Interviewer: The target is a DUF433 domain-containing protein, or possibly one domain of it: MIWQDRIVIDPAILAGKPVIKGTRLAVEFIIDLLAQGWSELEILRNYPGLASEDLQACLNLQSQIRWN

The starting binder is a nanobody: QVQLQESGGGLVQAGDSLRLSCAASGRSISDHILGWFRQAPGKEREFVAASFLLSYYADSVKGRFTISRNNAKNTVYLQMNSLKPEDTAVYYCVAVHLDREVNVDNEDDYDYWGQGTQVTVSS

This is the structural model for those sequences.
């Protein structure tokens, strides 16, 4: 699965931030929840419009950006 | 094609703050990694900061510099606080379209470069 299937970057949506399709949830918001130690199950419980594939897309997009 | 224009450089004293701006034109920067590199006299170019999903900083500027972006204005900023003489350099705005894997601190991965703006920090 490629991240473009689940993530849209549109200047009209959240000032062009990457968002999960069909939502107003920014990818960076999801990444921050994961960095705070939230599990996939916790996120899906609190944001029931999301699927596991949406979270995987966020991680796939982040993995394109290498940093040490 | 993206054209980058830096502004905001100048001469300041140690301990001062300075804000650099970089205006992009040609295409929206929403799907670009944007960043800053710098080159001091007699030194190799070095990574300063980059912005996309997260912000990334060189260890030498972490805690003092803040990168931010405004996708609606097609602009990226570098707020430089607690400036030191060692920060004296030409600062370059850089960009690359996110269509492949990018090492944010590798200058060779950035396709678009501004002409640079001089920052001079005196004692």
């Amino acid at each position: 699965m490629i991240w473009q299937d689940r993530i849209v970057i549109d200047p009209a949506i959240l000032a062009g931030k990457p968002v999960i399709k069909g939502t107003r949830l920014a990818v960076e918001f999801i990444i921050d929840l994961l960095a705070q130690g939230w599990s996939e199950l916790e996120i899906l419980r609190n944001y029931p419009g999301l699927a596991s594939e949406d979270l995987q897309a966020c991680l796939n997009l982040q993995s394109q950006i290498r940093w040490n | 094609q993206v054209q980058l224009q830096e502004s905001g450089g100048g001469l300041v004293q140690a301990g001062d703050s300075l804000r650099l701006s970089c205006a992009a034109s040609g295409r929206s920067i929403s799907d670009h990694i944007l960043g800053w590199f710098r080159q001091a006299p007699g030194k190799e170019r070095e990574f300063v900061a980059a912005s996309f999903l997260l912000s990334y900083y060189a260890d030498s500027v972490k805690g003092r510099f803040t990168i931010s972006r405004n996708n609606a204005k097609n602009t990226v900023y570098l707020q430089m606080n607690s400036l030191k003489p060692e920060d004296t350099a030409v600062y370059y705005c850089v960009a690359v379209h996110l269509d492949r894997e990018v090492n944010v601190d590798n200058e060779d991965d950035y396709d678009y470069w501004g002409q640079g703006t001089q920052v001079t920090v005196s004692s």

Where does it sit?

Designer: Numbering each chain sequentially, it covers a patch including target Trp3, Ile9, Pro18 and Leu61, while its CDR3 loop runs along the target's tail, Gln64 to Trp67. All structures, and every verdict on binding, are computed rather than measured. Each candidate is compared with the reference, the best design so far.

Interviewer: What comes of changing binder Asp31 to Leu, Leu54 to Arg, His97 to Arg and Asn103 to Asp?

Designer: Computed binding goes up, and this becomes the reference. In CDR1, Leu31 keeps target Ile9 and adds Trp3, a greasy pair that plausibly suits leucine better than aspartate. Arg54 in CDR2 reaches target Ile31, Asp103 in CDR3 forms a salt bridge with target Arg66, and position 97 still has no stable partner. No single change can take the credit.

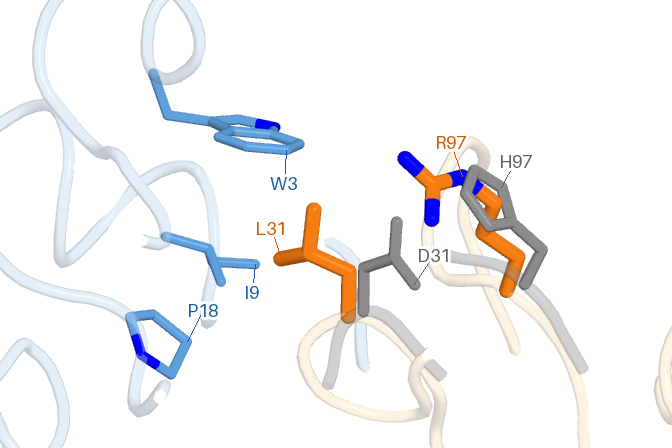
Asp31 to Leu and His97 to Arg, with old side chains gray, new ones orange, and target Trp3, Ile9 and Pro18 blue. Here and below, any dashes link polar atoms that lie close in one sampled model; the text goes by what most predictions agree on, which may be fewer bonds.

Interviewer: And Leu31 to Gly, Leu53 to Ala and Asp99 to Ser?

Designer: That candidate is predicted to bind far worse, and cannot be placed reliably. In the reference, Leu53 lies against target Val27, Glu28, Leu61 and Gln62, while Asp99 is peripheral. Shrinking both leucines probably strips away hydrophobic packing.

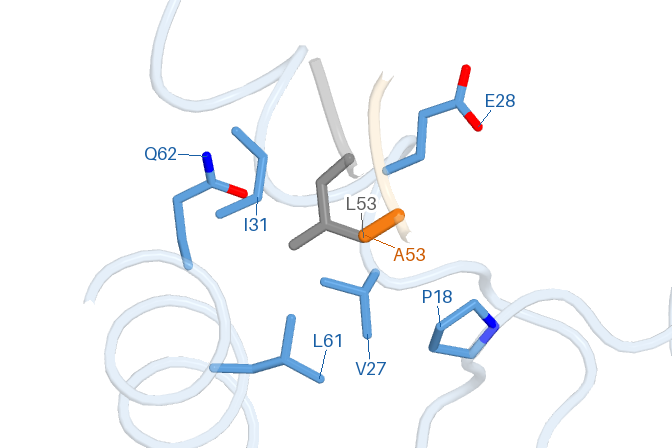
Leu53 to Ala, with target Val27, Glu28, Leu61 and Gln62.

Interviewer: What about Ser30 to Thr, Leu31 to Ile, Asp103 to Ser and Val104 to Ile?

Designer: It scores below the reference. Ile104 adds contact with target Ile65, but Ser103 gives up the salt bridge to target Arg66, and Thr30 lacks serine's hydrogen bond to the target's Gly16 backbone. Binder Tyr56 also loses its bond to target Gln62. These polar losses may outweigh the gains.

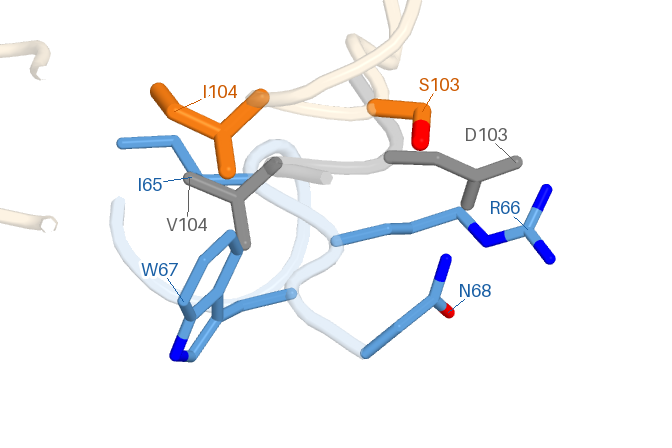
Val104 to Ile and Asp103 to Ser, with target Ile65, Arg66 and Trp67.

Interviewer: Leu53 to Tyr, Tyr56 to Val and Glu101 to Asn?

Designer: Together they are predicted to weaken binding. Tyr53 touches more of the target and hydrogen-bonds to its Trp67. However, the shorter Val56 loses target Gln62 and Ile65, and neutral Asn101 loses glutamate's salt bridge to target Arg66. The broader contact apparently fails to compensate.

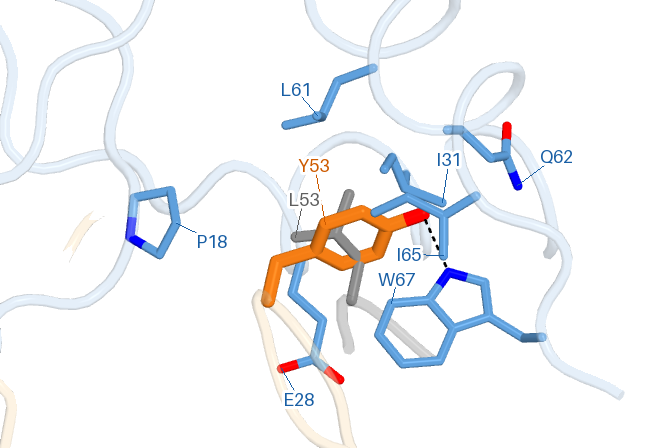
Leu53 to Tyr, with target Pro18, Glu28, Gln62 and Trp67.

Interviewer: How do Ile33 to Val, Tyr57 to His and Val104 to Leu fare?

Designer: They are predicted to strengthen binding, and all three carry forward. Leu104 keeps the backbone pairing with target Arg66 and the contact with Trp67, and its longer side chain reaches target Ile65. Val33 eases away from that isoleucine, and position 57 still only grazes the tryptophan. Leu104 may help, but it is not tested alone.

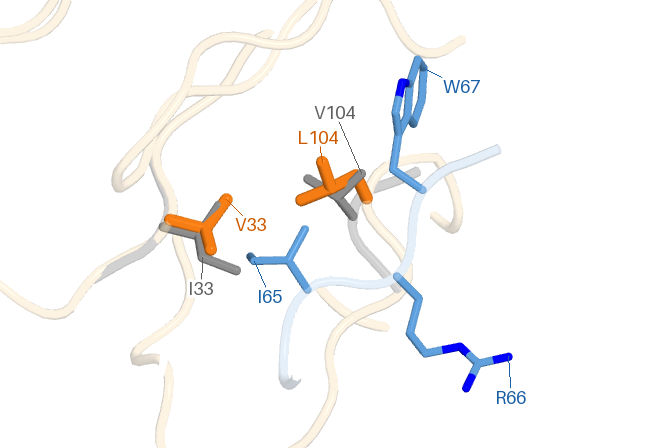
Val104 to Leu and Ile33 to Val, with target Ile65, Arg66 and Trp67.

Interviewer: Within CDR3, what of Arg100 to His, Glu101 to Gln, Val102 to Glu and Asp103 to Tyr?

Designer: Computed binding drops sharply. Val102's backbone pairs with target Gln64 and Arg66, like neighboring strands in a sheet, and Glu102 loses those bonds. Gln101 bonds to the target's Gln64 backbone but forfeits the salt bridge. Although Tyr103 rests against target Arg66 and Asn68, the loop's hold on the tail seems disrupted.

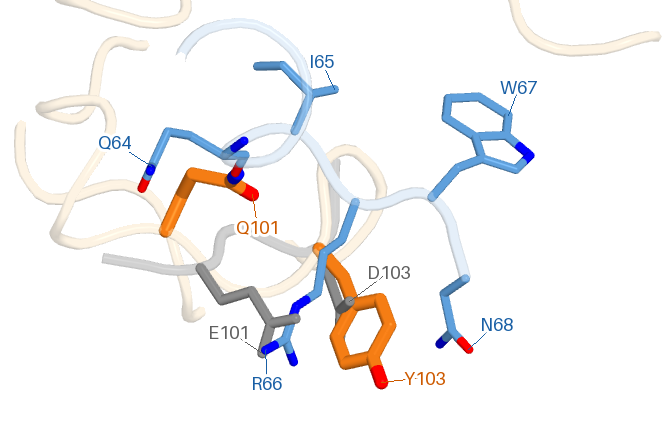
Glu101 to Gln and Asp103 to Tyr, with target Gln64, Arg66 and Asn68, the old binder overlaid on the new pose.

Interviewer: Leu53 to Thr, Glu101 to Ser, Leu104 to Met and Asp105 to His?

Designer: This scores far below the reference, with no dependable arrangement to inspect. Threonine offers less greasy surface than Leu53, serine cannot replace Glu101's charge, and the other changes alter two neighbors of target Trp67. Any of these could contribute.

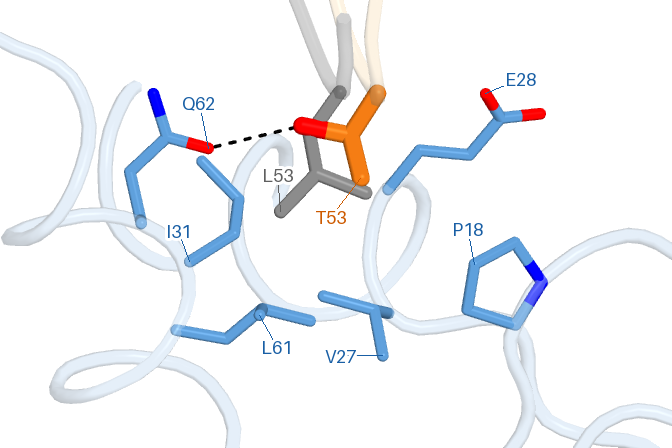
Leu53 to Thr, with target Val27, Glu28, Leu61 and Gln62.

Interviewer: What happens with Leu53 to Val, Arg54 to Pro and Arg100 to Leu?

Designer: Binding is predicted to weaken greatly, and the binder's placement is uncertain. Valine may fall short of Leu53's partners. Proline replaces a side chain touching target Ile31 and could distort CDR2. Arg100 bonds to target Gln64 through its backbone, so that change is harder to interpret.

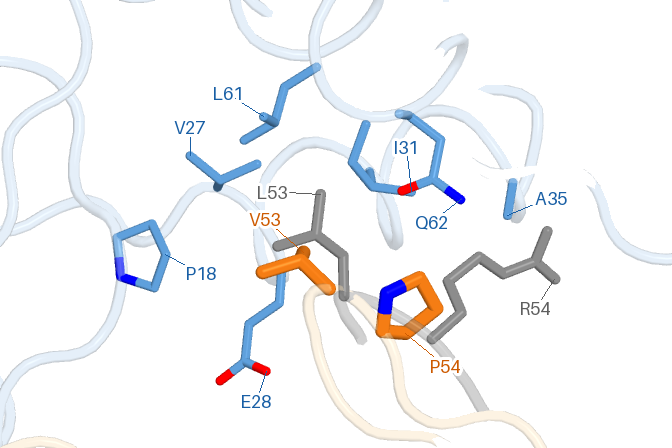
Leu53 to Val and Arg54 to Pro, with target Val27, Ile31 and Leu61.

Interviewer: And Leu31 to Ile alone?

Designer: It is computed to be unfavorable. The side chain keeps target Trp3 but trades Ile9 for Leu61, while binder Arg54 loses target Ile31. The two isomers are similarly greasy, so the position of the branch probably matters.

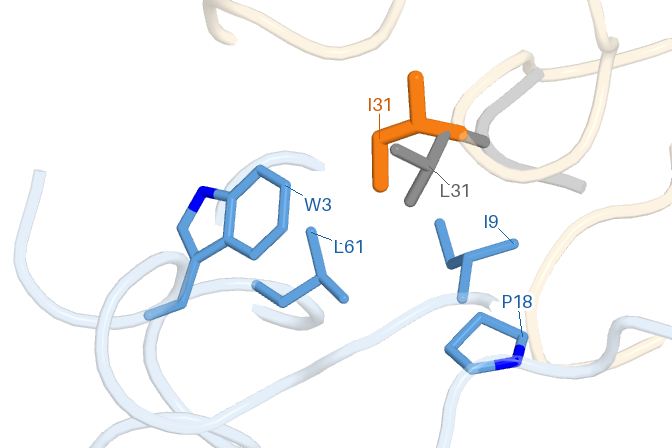
Leu31 to Ile, with target Trp3, Ile9 and Leu61.

Interviewer: What about Leu98 to Ile, in CDR3?

Designer: That is predicted to bind better and becomes the reference. Ile98 keeps target Gln64 and exchanges Ile65 for Leu61, while binder Glu101 gains a backbone hydrogen bond to that glutamine. Branching nearer the backbone may seat this loop more snugly.

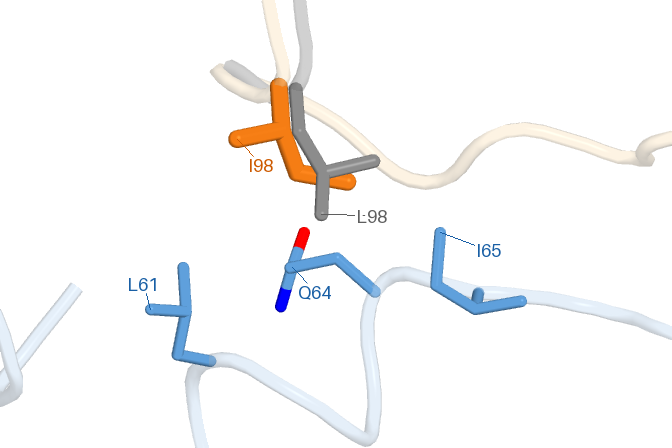
Leu98 to Ile, with target Leu61, Gln64 and Ile65.

Interviewer: Leu104 to Trp?

Designer: Computed binding falls steeply, and no trustworthy complex emerges. Leucine fits against target Ile65 and Trp67 while its backbone pairs with Arg66. The bulky indole probably cannot fit without disturbing that pairing.

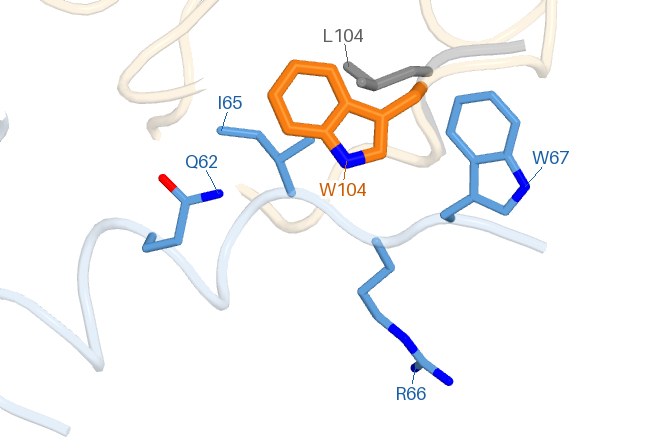
Leu104 to Trp, with target Ile65, Arg66 and Trp67.

Interviewer: How about Val33 to Asn, Leu53 to Tyr, Asp99 to Ser and Arg100 to Leu?

Designer: The set is computed to be highly unfavorable, leaving the new contacts unresolved. Of the replaced residues, only Leu53 is well packed against the target. That casts suspicion on the larger tyrosine, though the others could alter loop shape.

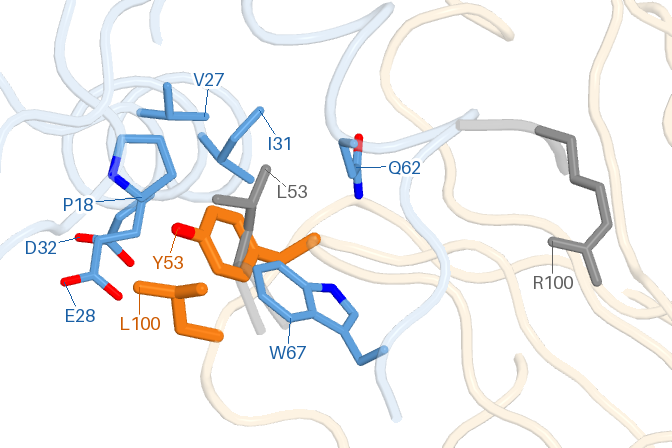
Leu53 to Tyr and Arg100 to Leu, with target Val27, Glu28 and Gln62.

Interviewer: What does Tyr56 to Phe do?

Designer: It is predicted to weaken binding greatly. This CDR2 ring still lies against target Ile65 and Trp67, but the hydrogen bond to target Gln62 disappears with the hydroxyl. That bond appears important, since binder Asp103 regains a salt bridge to target Arg66 without rescuing the candidate.

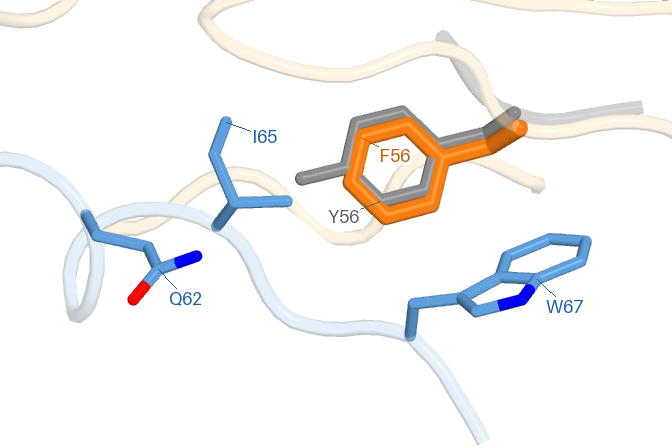
Tyr56 to Phe, with target Gln62, Ile65 and Trp67.

Interviewer: Leu31 to Gly, Tyr56 to Asn and Leu104 to Tyr?

Designer: This candidate is predicted to bind much worse. Gly31 loses target Trp3 and hardly reaches Ile9, and neighboring Ser30 loses its bond to target Gly16. Asn56 misses target Gln62, and both it and Tyr104 lose target Ile65. Several anchors seem to loosen together.

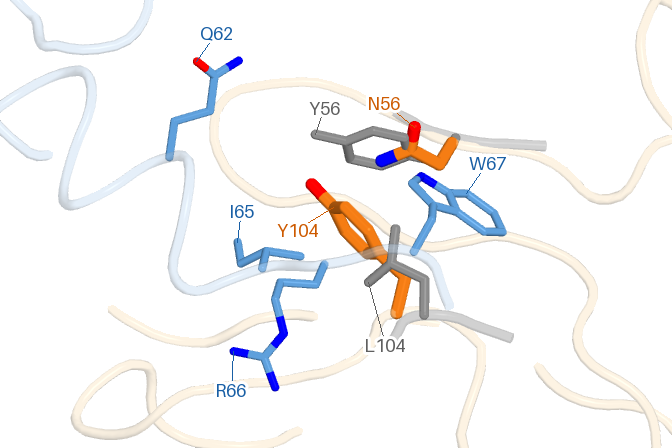
Leu104 to Tyr and Tyr56 to Asn, with target Gln62, Ile65 and Trp67.

Interviewer: And Ser30 to Thr, Ile98 to Arg and Asp105 to Asn?

Designer: Computed binding goes down. Thr30 adds target Pro18 but again lacks the Gly16 bond. Arg98 leaves target Leu61 and Gln64, perhaps because a charge suits that spot poorly, and Asn105 only brushes target Trp67. A new salt bridge from binder Arg54 to target Asp32 is apparently insufficient.

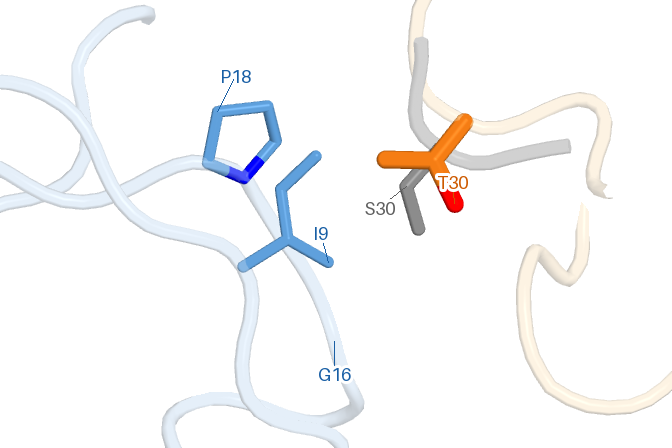
Ser30 to Thr, with target Ile9, Gly16 and Pro18.

Interviewer: What about returning Arg54 to Leu?

Designer: It scores below the reference. Both side chains touch target Ile31, so the contacts don't explain the difference. Arginine's charge might suit the nearby acidic target residues Glu28 and Asp32.

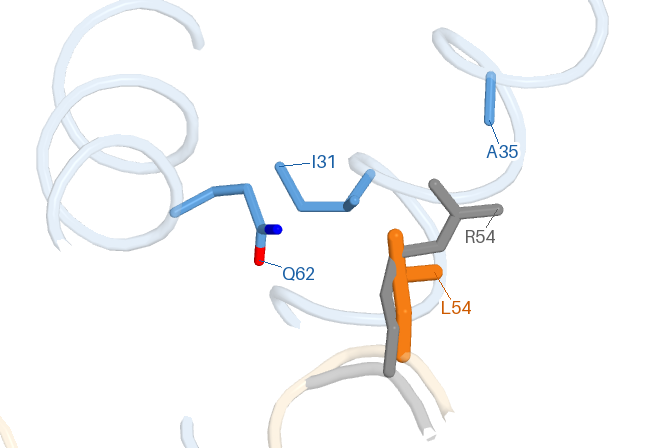
Arg54 to Leu, with target Ile31, Ala35 and Gln62.

Interviewer: Phe52 to Arg, Asp99 to Glu and Leu104 to Glu?

Designer: Predicted binding is far worse, with no reliable placement. Phe52 in CDR2 covers target Leu61 and Ile65, and Leu104 covers target Ile65 and Trp67, so the replacements probably put charges against greasy surface. Asp99 merely skims target Met1.

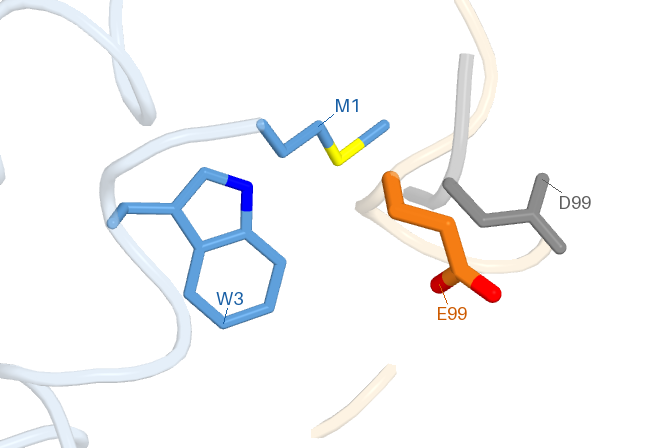
Asp99 to Glu, with target Met1 and Trp3, the candidate overlaid on the reference's pose.

Interviewer: Which design comes out best overall?

Designer: The reference established by Leu98 to Ile, which is predicted to bind far better than the start. It also carries Asp31 to Leu, Ile33 to Val, Leu54 to Arg, Tyr57 to His, His97 to Arg, Asn103 to Asp and Val104 to Leu.

Its sequence is: QVQLQESGGGLVQAGDSLRLSCAASGRSISLHVLGWFRQAPGKEREFVAASFLRSYHADSVKGRFTISRNNAKNTVYLQMNSLKPEDTAVYYCVAVRIDREVDLDNEDDYDYWGQGTQVTVSS

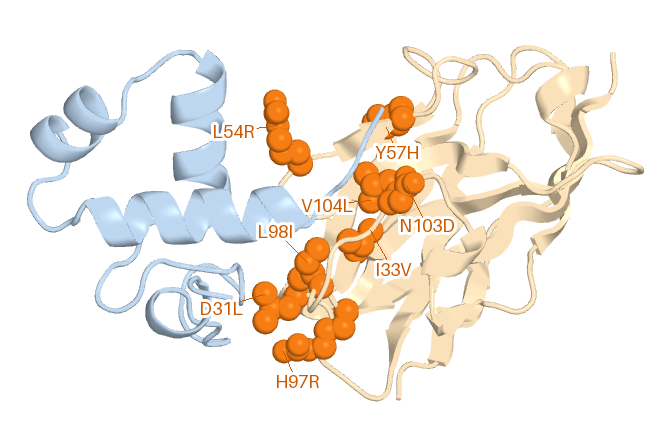
The final complex, with the target pale blue, the binder pale orange and side chains that differ from the start as orange spheres.

Interviewer: So what does this target want from a binder?

Designer: The predictions favor closely fitted hydrophobic side chains alongside specific polar bonds. Single changes support binder Tyr56, with its hydroxyl bonded to target Gln62; Leu31 against target Trp3 and Ile9; Ile98 against target Leu61 and Gln64; Arg54 beside target Ile31; and leucine over tryptophan at 104, against target Ile65 and Trp67.

Less directly, combined changes favor keeping binder Phe52 and Leu53 against the target's helices, Ser30 bonded to target Gly16, and an acidic Glu101 beside target Arg66, with the backbones of binder Val102 and Leu104 paired to the target's tail.

The predictions argue against removing the hydroxyl at binder position 56, putting isoleucine at 31 or placing a large ring at 104. More tentatively, they discourage shrinking 31, resizing 53, or introducing charge at 52, 98, 102 or 104.